Side-chain replacements in a nanobody modelled against a pyridoxamine 5'-phosphate oxidase N-terminal domain-containing protein

The starting design was a 115-residue nanobody (VHH) directed at a pyridoxamine 5'-phosphate oxidase N-terminal domain-containing protein from Mycobacteriales, possibly a single domain of it. All structures, and all gains or losses in binding, were computed rather than measured.

Target sequence: MASLDDAAVRDFLTSGTKTGHLGYTASDGRPLVAPVWFVLDGDRLAFNTGATTAKGRAIGRDPRIVLTVDLQEPPYAFVQVQGCAVVSEDLDEVKRIATLCGARYMGADRAQEFGDRNGVPGELVIWIETDKVIASLDATA

Starting nanobody: QVQLVESGGALVQPGGSLRLSCAASGFTLGLASTRWYRQAPGKEREWVAGMAPYSSWKSYEDSVKGRFTISRDDARNTVYLQMNSLKPEDTAVYYCNVIKSREYWGQGTQVTVSS

This is the structural model for those sequences.
Amino acid sequence: MASLDDAAVRDFLTSGTKTGHLGYTASDGRPLVAPVWFVLDGDRLAFNTGATTAKGRAIGRDPRIVLTVDLQEPPYAFVQVQGCAVVSEDLDEVKRIATLCGARYMGADRAQEFGDRNGVPGELVIWIETDKVIASLDATA
Amino acid sequence: QVQLVESGGALVQPGGSLRLSCAASGFTLGLASTRWYRQAPGKEREWVAGMAPYSSWKSYEDSVKGRFTISRDDARNTVYLQMNSLKPEDTAVYYCNVIKSREYWGQGTQVTVSS
Repeated sequence: MASLDDAAVRDFLTSGTKTGHLGYTASDGRPLVAPVWFVLDGDRLAFNTGATTAKGRAIGRDPRIVLTVDLQEPPYAFVQVQGCAVVSEDLDEVKRIATLCGARYMGADRAQEFGDRNGVPGELVIWIETDKVIASLDATA
Repeated sequence: QVQLVESGGALVQPGGSLRLSCAASGFTLGLASTRWYRQAPGKEREWVAGMAPYSSWKSYEDSVKGRFTISRDDARNTVYLQMNSLKPEDTAVYYCNVIKSREYWGQGTQVTVSS
């Protein structure tokens, strides 16, 4: 059984700038998917979204979410993390995660810029409280 | 066995206030998303308010924002819905709901707002 404690899983999730594809539920029950920047924060994946965006409102209604990360070339590896949202609007936490995301996706020299841009009132941090991990790290071997 | 029991529903005049309670047993409310739904006659059940696990973050349907407040008492394992400035349109059966890996519903409590 795959876990976020597995070194291979952690390395796959944190390497490079692969975005997460976040699955969430529309108000009428339809499945929706959108890309998000994310980081591994301790034992949980974390990302930001605005409280009034489609994602933010949906998570407020239904905390069940999934995040998938994949490789677009051989071996076409992927990791899927299923769980429930844990939400905070604490500005220090929002800014911390926004800064970490900035560092990951735009480089360390722009980390603070994105922390300041995205770490503002009205923004949330979402941690995924993990229920299940599916990993296929050697799918084409 | 998980049980959710709502109470506090009543007949109240427009502009009035009520506080609904939902007592939980067999489950710790702070570990899950705790939500209130309502269903008016002839309408689909709709989400009203929610409270995230492990935190104080709260969310509301637009029509109740500023009038309704969700809260949780972890010591009593109870979630509340404080409803102020009630309108006839708020008339419905109100349901407590808990979700984490499974979803659980209460039996509902009737709120009627009428002059």

Residues were numbered sequentially along each chain, not by an antibody scheme. The nanobody sat across a target helix carrying Gly60 and Arg61, the following loop with Pro63, and a strand running from Cys84 to Ser88. In CDR2, Ala52 lay against target Val87, Tyr54 against Val86, and Trp57 against Gly60, Val87, Glu89 and Leu124. Ser55 and Ser59 of the same loop hydrogen-bonded to the target backbone at Val87 and Gly60, respectively.

In CDR1, Ser33 touched target Pro63 and Arg35 hydrogen-bonded to the backbone of Arg61. Ile99 of CDR3 rested on target Pro63 and Arg64. In the framework, Trp47 met target Arg61, while Asp62 formed a salt bridge with target Arg57 and Lys65 lay near that same positive charge.

Each candidate was built from and compared with the best design so far, called the template. All replacements were in the nanobody.

(1) Y54W and S55N, both in CDR2, were predicted to impair binding. Tyr54 had rested on target Val86, and Ser55 had bonded to the Val87 backbone. The candidate could not be placed reliably on the target, so its contacts were unknown. Two larger side chains may have crowded the strand, but neither could be blamed individually.

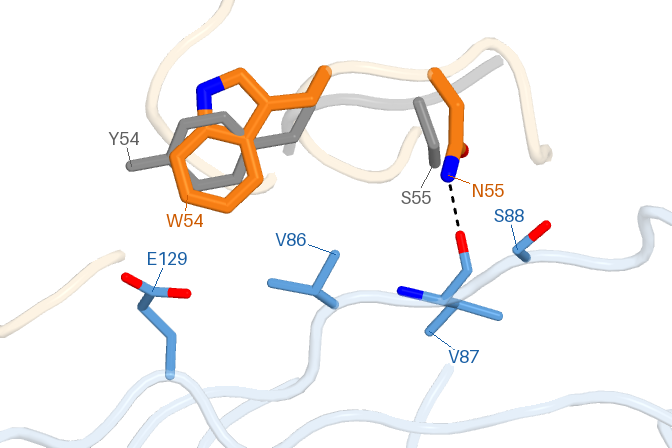
S55N and Y54W beside target Val86, Val87, Ser88 and Glu129, with old side chains in gray, new ones in orange and target residues in blue. Only one of the repeated predictions is pictured each time, with dashes for its possible hydrogen bonds; the description keeps to bonds found in a majority of the models.

(2) With R35S in CDR1 and Y54F in CDR2, computed binding went down. Serine is much shorter than the arginine that had reached the backbone of target Arg61, while phenylalanine retains the ring that had met Val86 but lacks its hydroxyl. No dependable arrangement of the complex emerged to show which difference mattered.

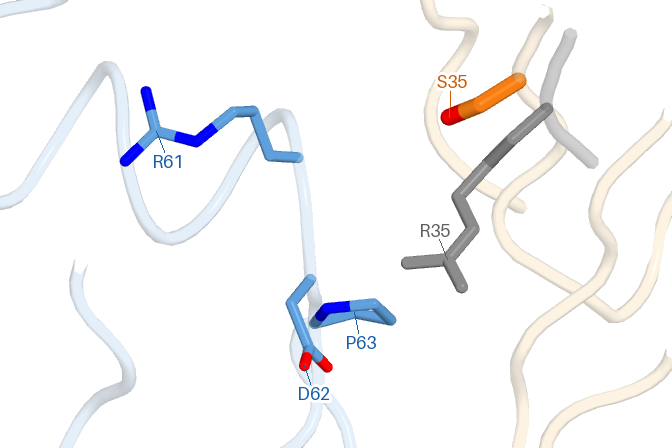
R35S with target Arg61, Asp62 and Pro63.

(3) The CDR2 pair P53A and Y54R increased predicted affinity. Arg54 maintained the contact with target Val86 and added a salt bridge to Glu129, a combination suited to arginine's long hydrocarbon stem and charged tip. Ala53, like the proline before it, only grazed the strand. The salt bridge was a plausible source of the gain, although removing proline could also have relaxed the loop. Both replacements entered the template.

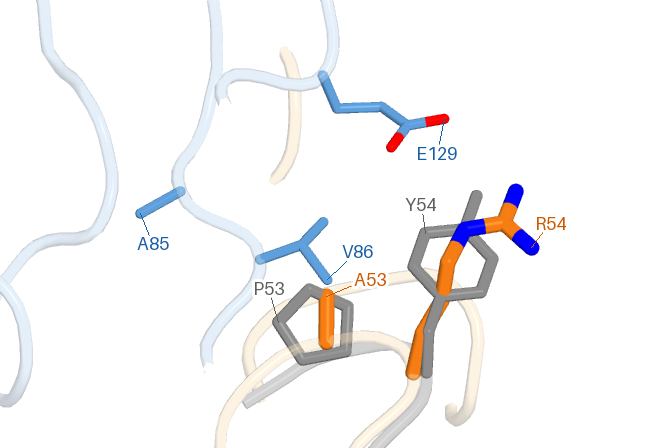
Y54R and P53A near target Ala85, Val86 and Glu129.

(4) R35Q weakened the modelled interaction. Gln35 made only marginal contact with target Gly60 and Arg61, and the hydrogen bond from CDR1 to the Arg61 backbone disappeared. The replacement also removed a positive charge near target Arg64, but any relief from repulsion was apparently worth less than arginine's reach.

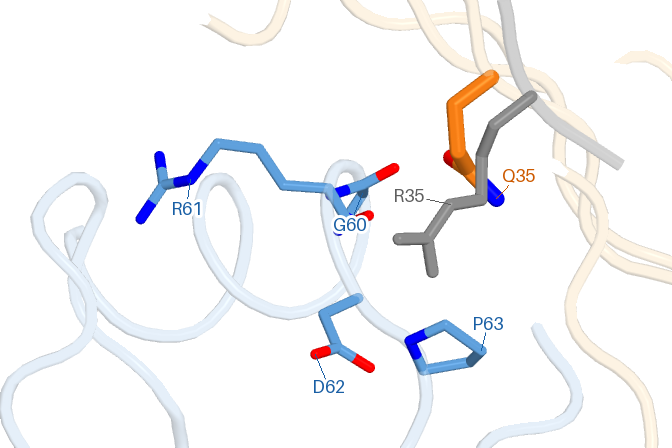
R35Q alongside target Gly60, Arg61, Asp62 and Pro63.

(5) The candidate carrying S33F in CDR1 was expected to be a stronger binder. Whereas serine had touched only target Pro63, phenylalanine covered Gly60 as well, and nanobody Ser59 also settled against Gly60. Glycine leaves the helix backbone exposed, and the ring probably filled space there that serine had left empty. Phe33 was carried forward.

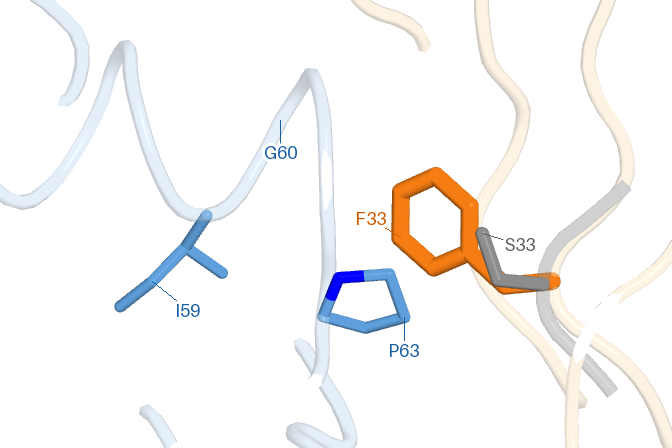
S33F next to target Ile59, Gly60 and Pro63.

(6) Computed binding fell sharply with G50D. Gly50 of CDR2 had only brushed target Gly60, yet with aspartate in its place the model found no convincing way to seat the nanobody. The close approach to the helix may have left no room for a side chain, particularly a charged one that is costly to bury.

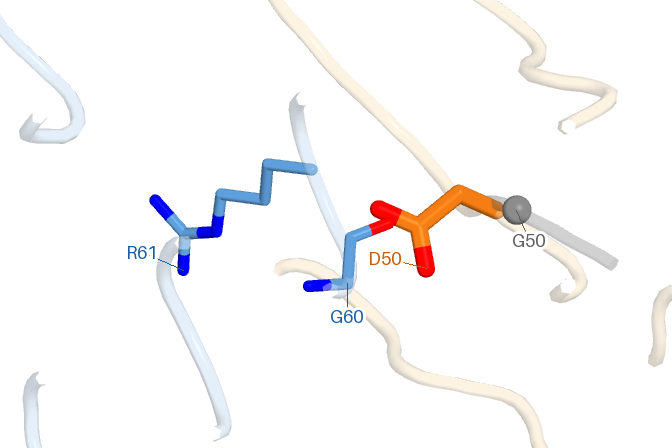
G50D opposite target Gly60 and Arg61.

(7) S59T, in CDR2, left predicted affinity essentially unchanged. Threonine retained a hydroxyl, along with serine's packing and backbone hydrogen bond at target Gly60. Elsewhere, nanobody Trp47 lost a contact with Gly60 and Ser55 lost its bond to Val87, with no evident net cost. The template kept Ser59.

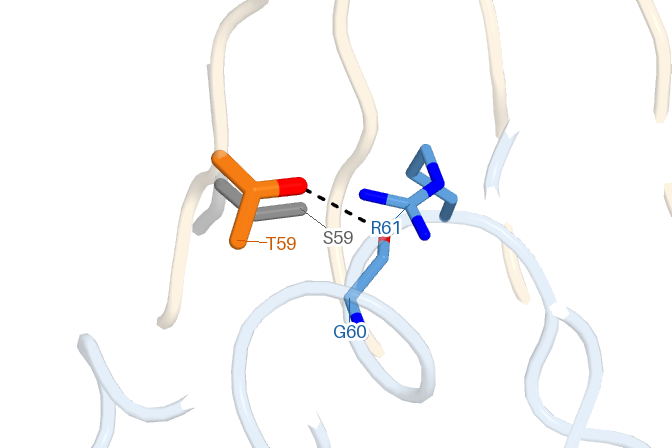
S59T with target Gly60 and Arg61.

(8) R54Y in CDR2, combined with I99T in CDR3, was predicted to impair binding. The restored tyrosine lay on target Val86 and avoided arginine's proximity to the positive Arg44, but gave up the salt bridge with Glu129. Thr99 still contacted target Pro63 and Arg64, though with a smaller, more polar surface. The result was consistent with a useful salt bridge, but the two replacements were not separated.

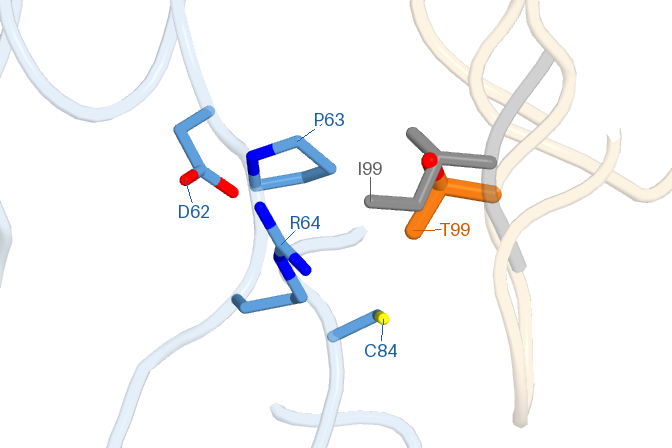
I99T among target Asp62, Pro63, Arg64 and Cys84.

(9) The modelled interaction became much weaker with S55P and S59M in CDR2. Proline scarcely reached target Val87 and Ser88, methionine lay against target Arg57 and Gly60, and both serine hydrogen bonds to the backbone were gone. Although Phe33 gained contact with target Val87, Ala52 lost it, Trp47 left Gly60, and the salt bridge from Arg54 to Glu129 broke. Losing both polar anchors probably shifted the loop.

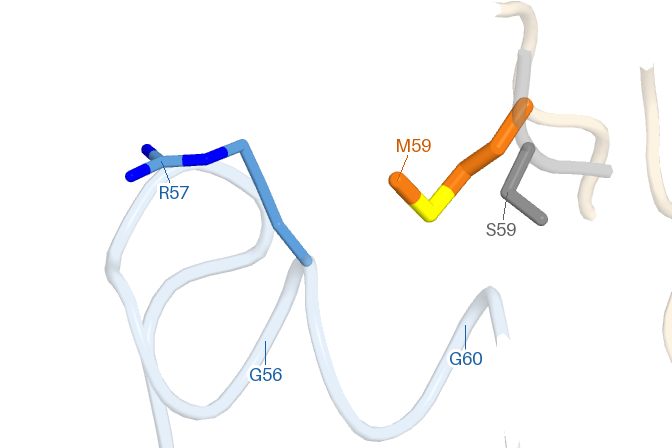
S59M near target Gly56, Arg57 and Gly60.

(10) Predicted affinity decreased with S59L alone. Leucine touched target Arg57 and Gly60 but had no hydroxyl to bond with the Gly60 backbone. Nanobody Phe33 and Trp57 picked up contacts with target Val87 and Ala51, respectively, while Trp47 lost Gly60. Since threonine had been tolerated here, a small hydrogen-bonding side chain appeared more useful than added hydrophobic bulk.

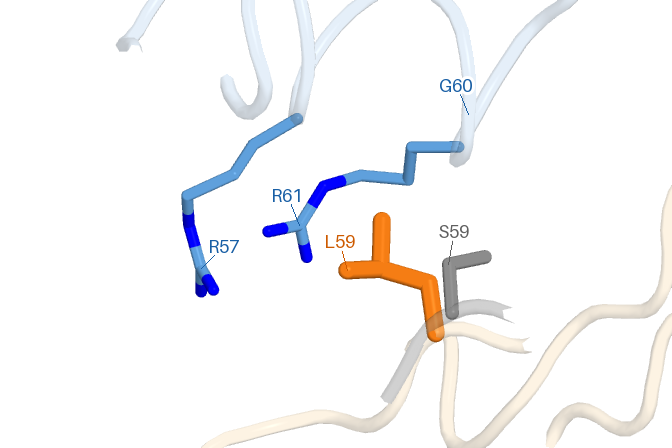
S59L beside target Arg57, Gly60 and Arg61.

(11) S55T was predicted to improve binding. Threonine preserved the hydrogen bond from CDR2 to the backbone of target Val87 and also packed against that residue, while nanobody Arg54 regained contact with Val86. The extra methyl group probably tightened the fit to this valine-rich strand without sacrificing the hydroxyl. Thr55 joined the template.

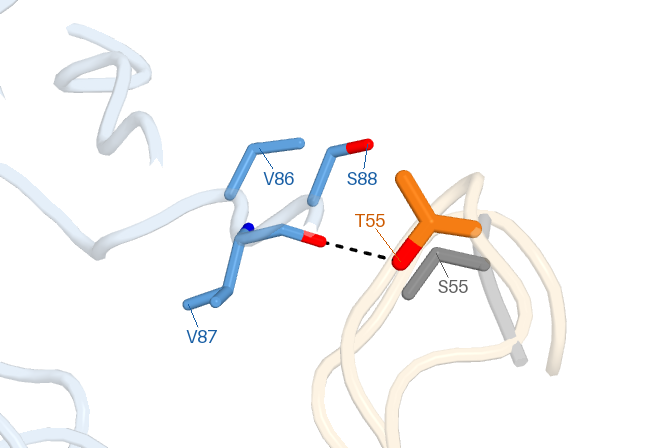
S55T along target Val86, Val87 and Ser88.

(12) A53F with W57I, both in CDR2, gave a candidate expected to be a far weaker binder. Ala53 had barely reached target Val86, whereas Trp57 had spanned Gly60, Val87, Glu89 and Leu124. The new complex was too uncertain for contacts to be assigned. Isoleucine was unlikely to cover tryptophan's broad footprint, and phenylalanine may have crowded the strand, so either could have contributed.

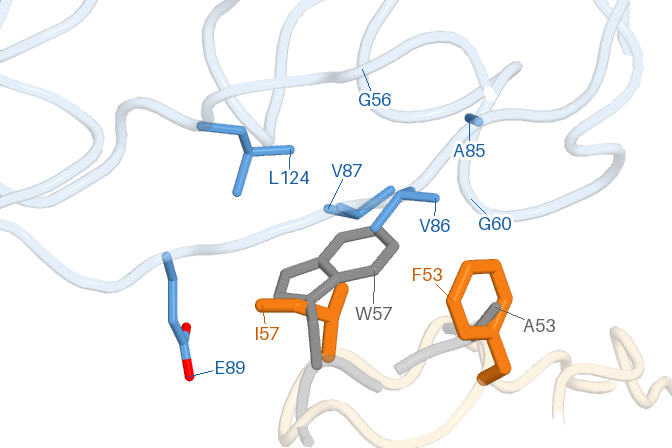
W57I and A53F with target Gly56, Gly60, Ala85, Val86, Val87, Glu89 and Leu124.

(13) R35S, this time on its own, caused a large drop in computed binding. Ser35 remained at the fringe of target Arg61 and made no bond to its backbone, and a new contact between nanobody Phe33 and Arg61 did not compensate. Together with the glutamine result, this suggested that the position needed a long hydrogen-bond donor, even with target Arg64 nearby.

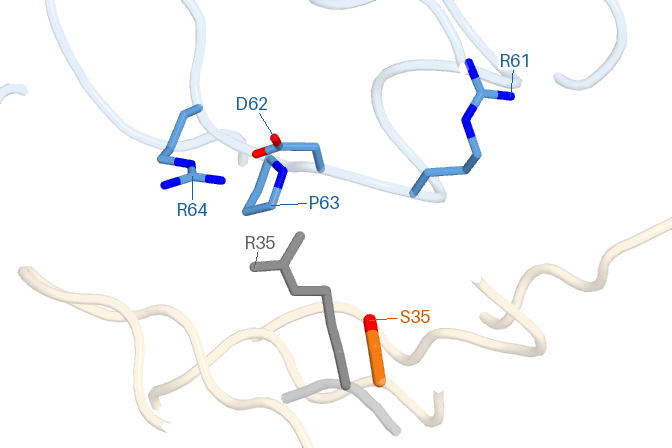
R35S facing target Arg61, Asp62, Pro63 and Arg64.

(14) With F33W in CDR1, the modelled interaction stayed about as strong. Tryptophan kept the contacts with target Gly60 and Pro63, extended to Val87 and hydrogen-bonded to the Ala85 backbone, while nanobody Arg54 lost contact with Val86. The contacts did not clearly explain why these additions brought no gain. Phe33 was retained.

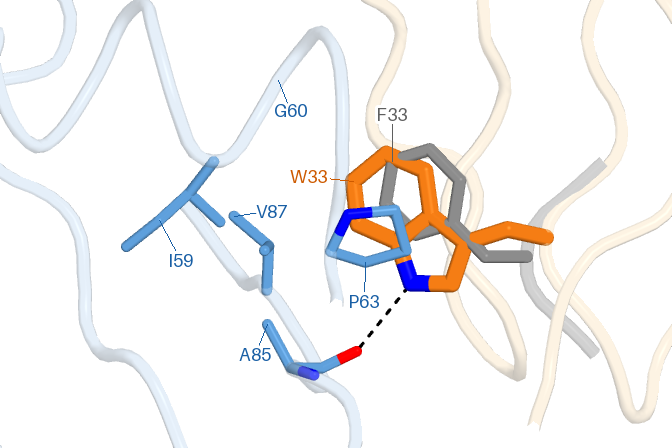
F33W amid target Ile59, Gly60, Pro63, Ala85 and Val87.

(15) Computed binding went up with A52S in CDR2 and I99V in CDR3. Ser52 still lay against target Val87 and added a hydrogen bond to its backbone, and the smaller Val99 kept isoleucine's contacts with target Pro63 and Arg64. The added bond offered a likely explanation, but neither replacement was tested alone. Both were adopted.

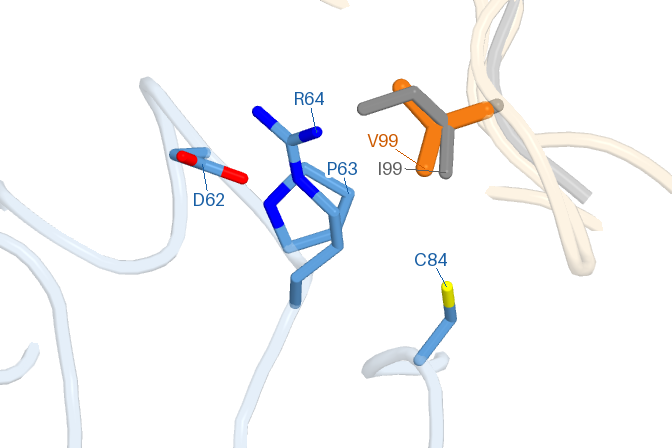
I99V near target Asp62, Pro63, Arg64 and Cys84.

(16) E103Q in CDR3 had no appreciable effect on predicted affinity. Glu103 had formed a salt bridge with target Arg64, which the neutral glutamine hardly touched. That bridge apparently contributed little, as is common for ion pairs exposed to water. The template kept Glu103.

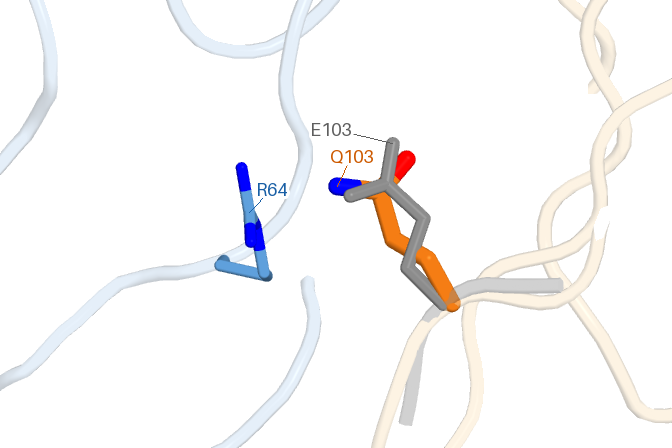
E103Q and target Arg64.

The best design overall was candidate 15, carrying S33F, A52S, P53A, Y54R, S55T and I99V. Its interface was modelled with confidence, and it was expected to be a much stronger binder than the starting nanobody.

Final nanobody: QVQLVESGGALVQPGGSLRLSCAASGFTLGLAFTRWYRQAPGKEREWVAGMSARTSWKSYEDSVKGRFTISRDDARNTVYLQMNSLKPEDTAVYYCNVVKSREYWGQGTQVTVSS

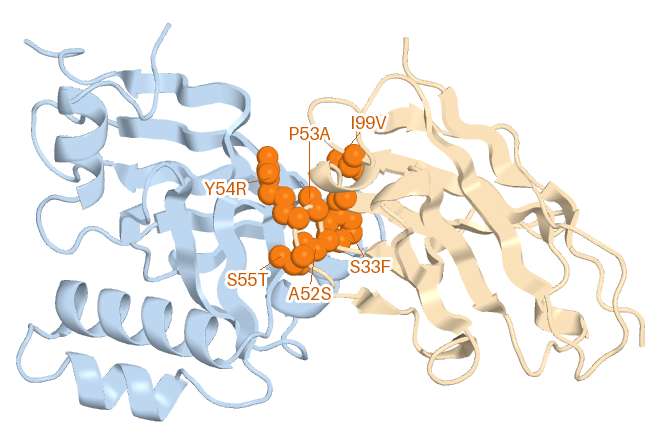
The whole final complex, with the target in pale blue, the nanobody in pale orange and side chains that differ from the start as orange spheres.

Overall, the predictions favored a binder that hydrogen-bonded to the target backbone at Gly60, Arg61 and Val87 and packed closely around those bonds. This called for arginine at nanobody position 35, serine or threonine at 59, threonine at 55 and an aromatic ring at 33, over target Gly60 and Pro63. The best design also had Ser52 bonded to target Val87, Arg54 paired with Glu129, Trp57 bridging helix and strand, and small nonpolar Val99 on Pro63 and Arg64, although these were varied only in pairs. The charge at nanobody position 103 appeared dispensable.

The predictions argued against shortening nanobody Arg35, putting aspartate in place of Gly50, or trading the hydroxyl at 59 for hydrophobic bulk. On the weaker evidence of paired replacements, they also disfavored proline or asparagine at 55, a bulky ring at 53 and the loss of Trp57.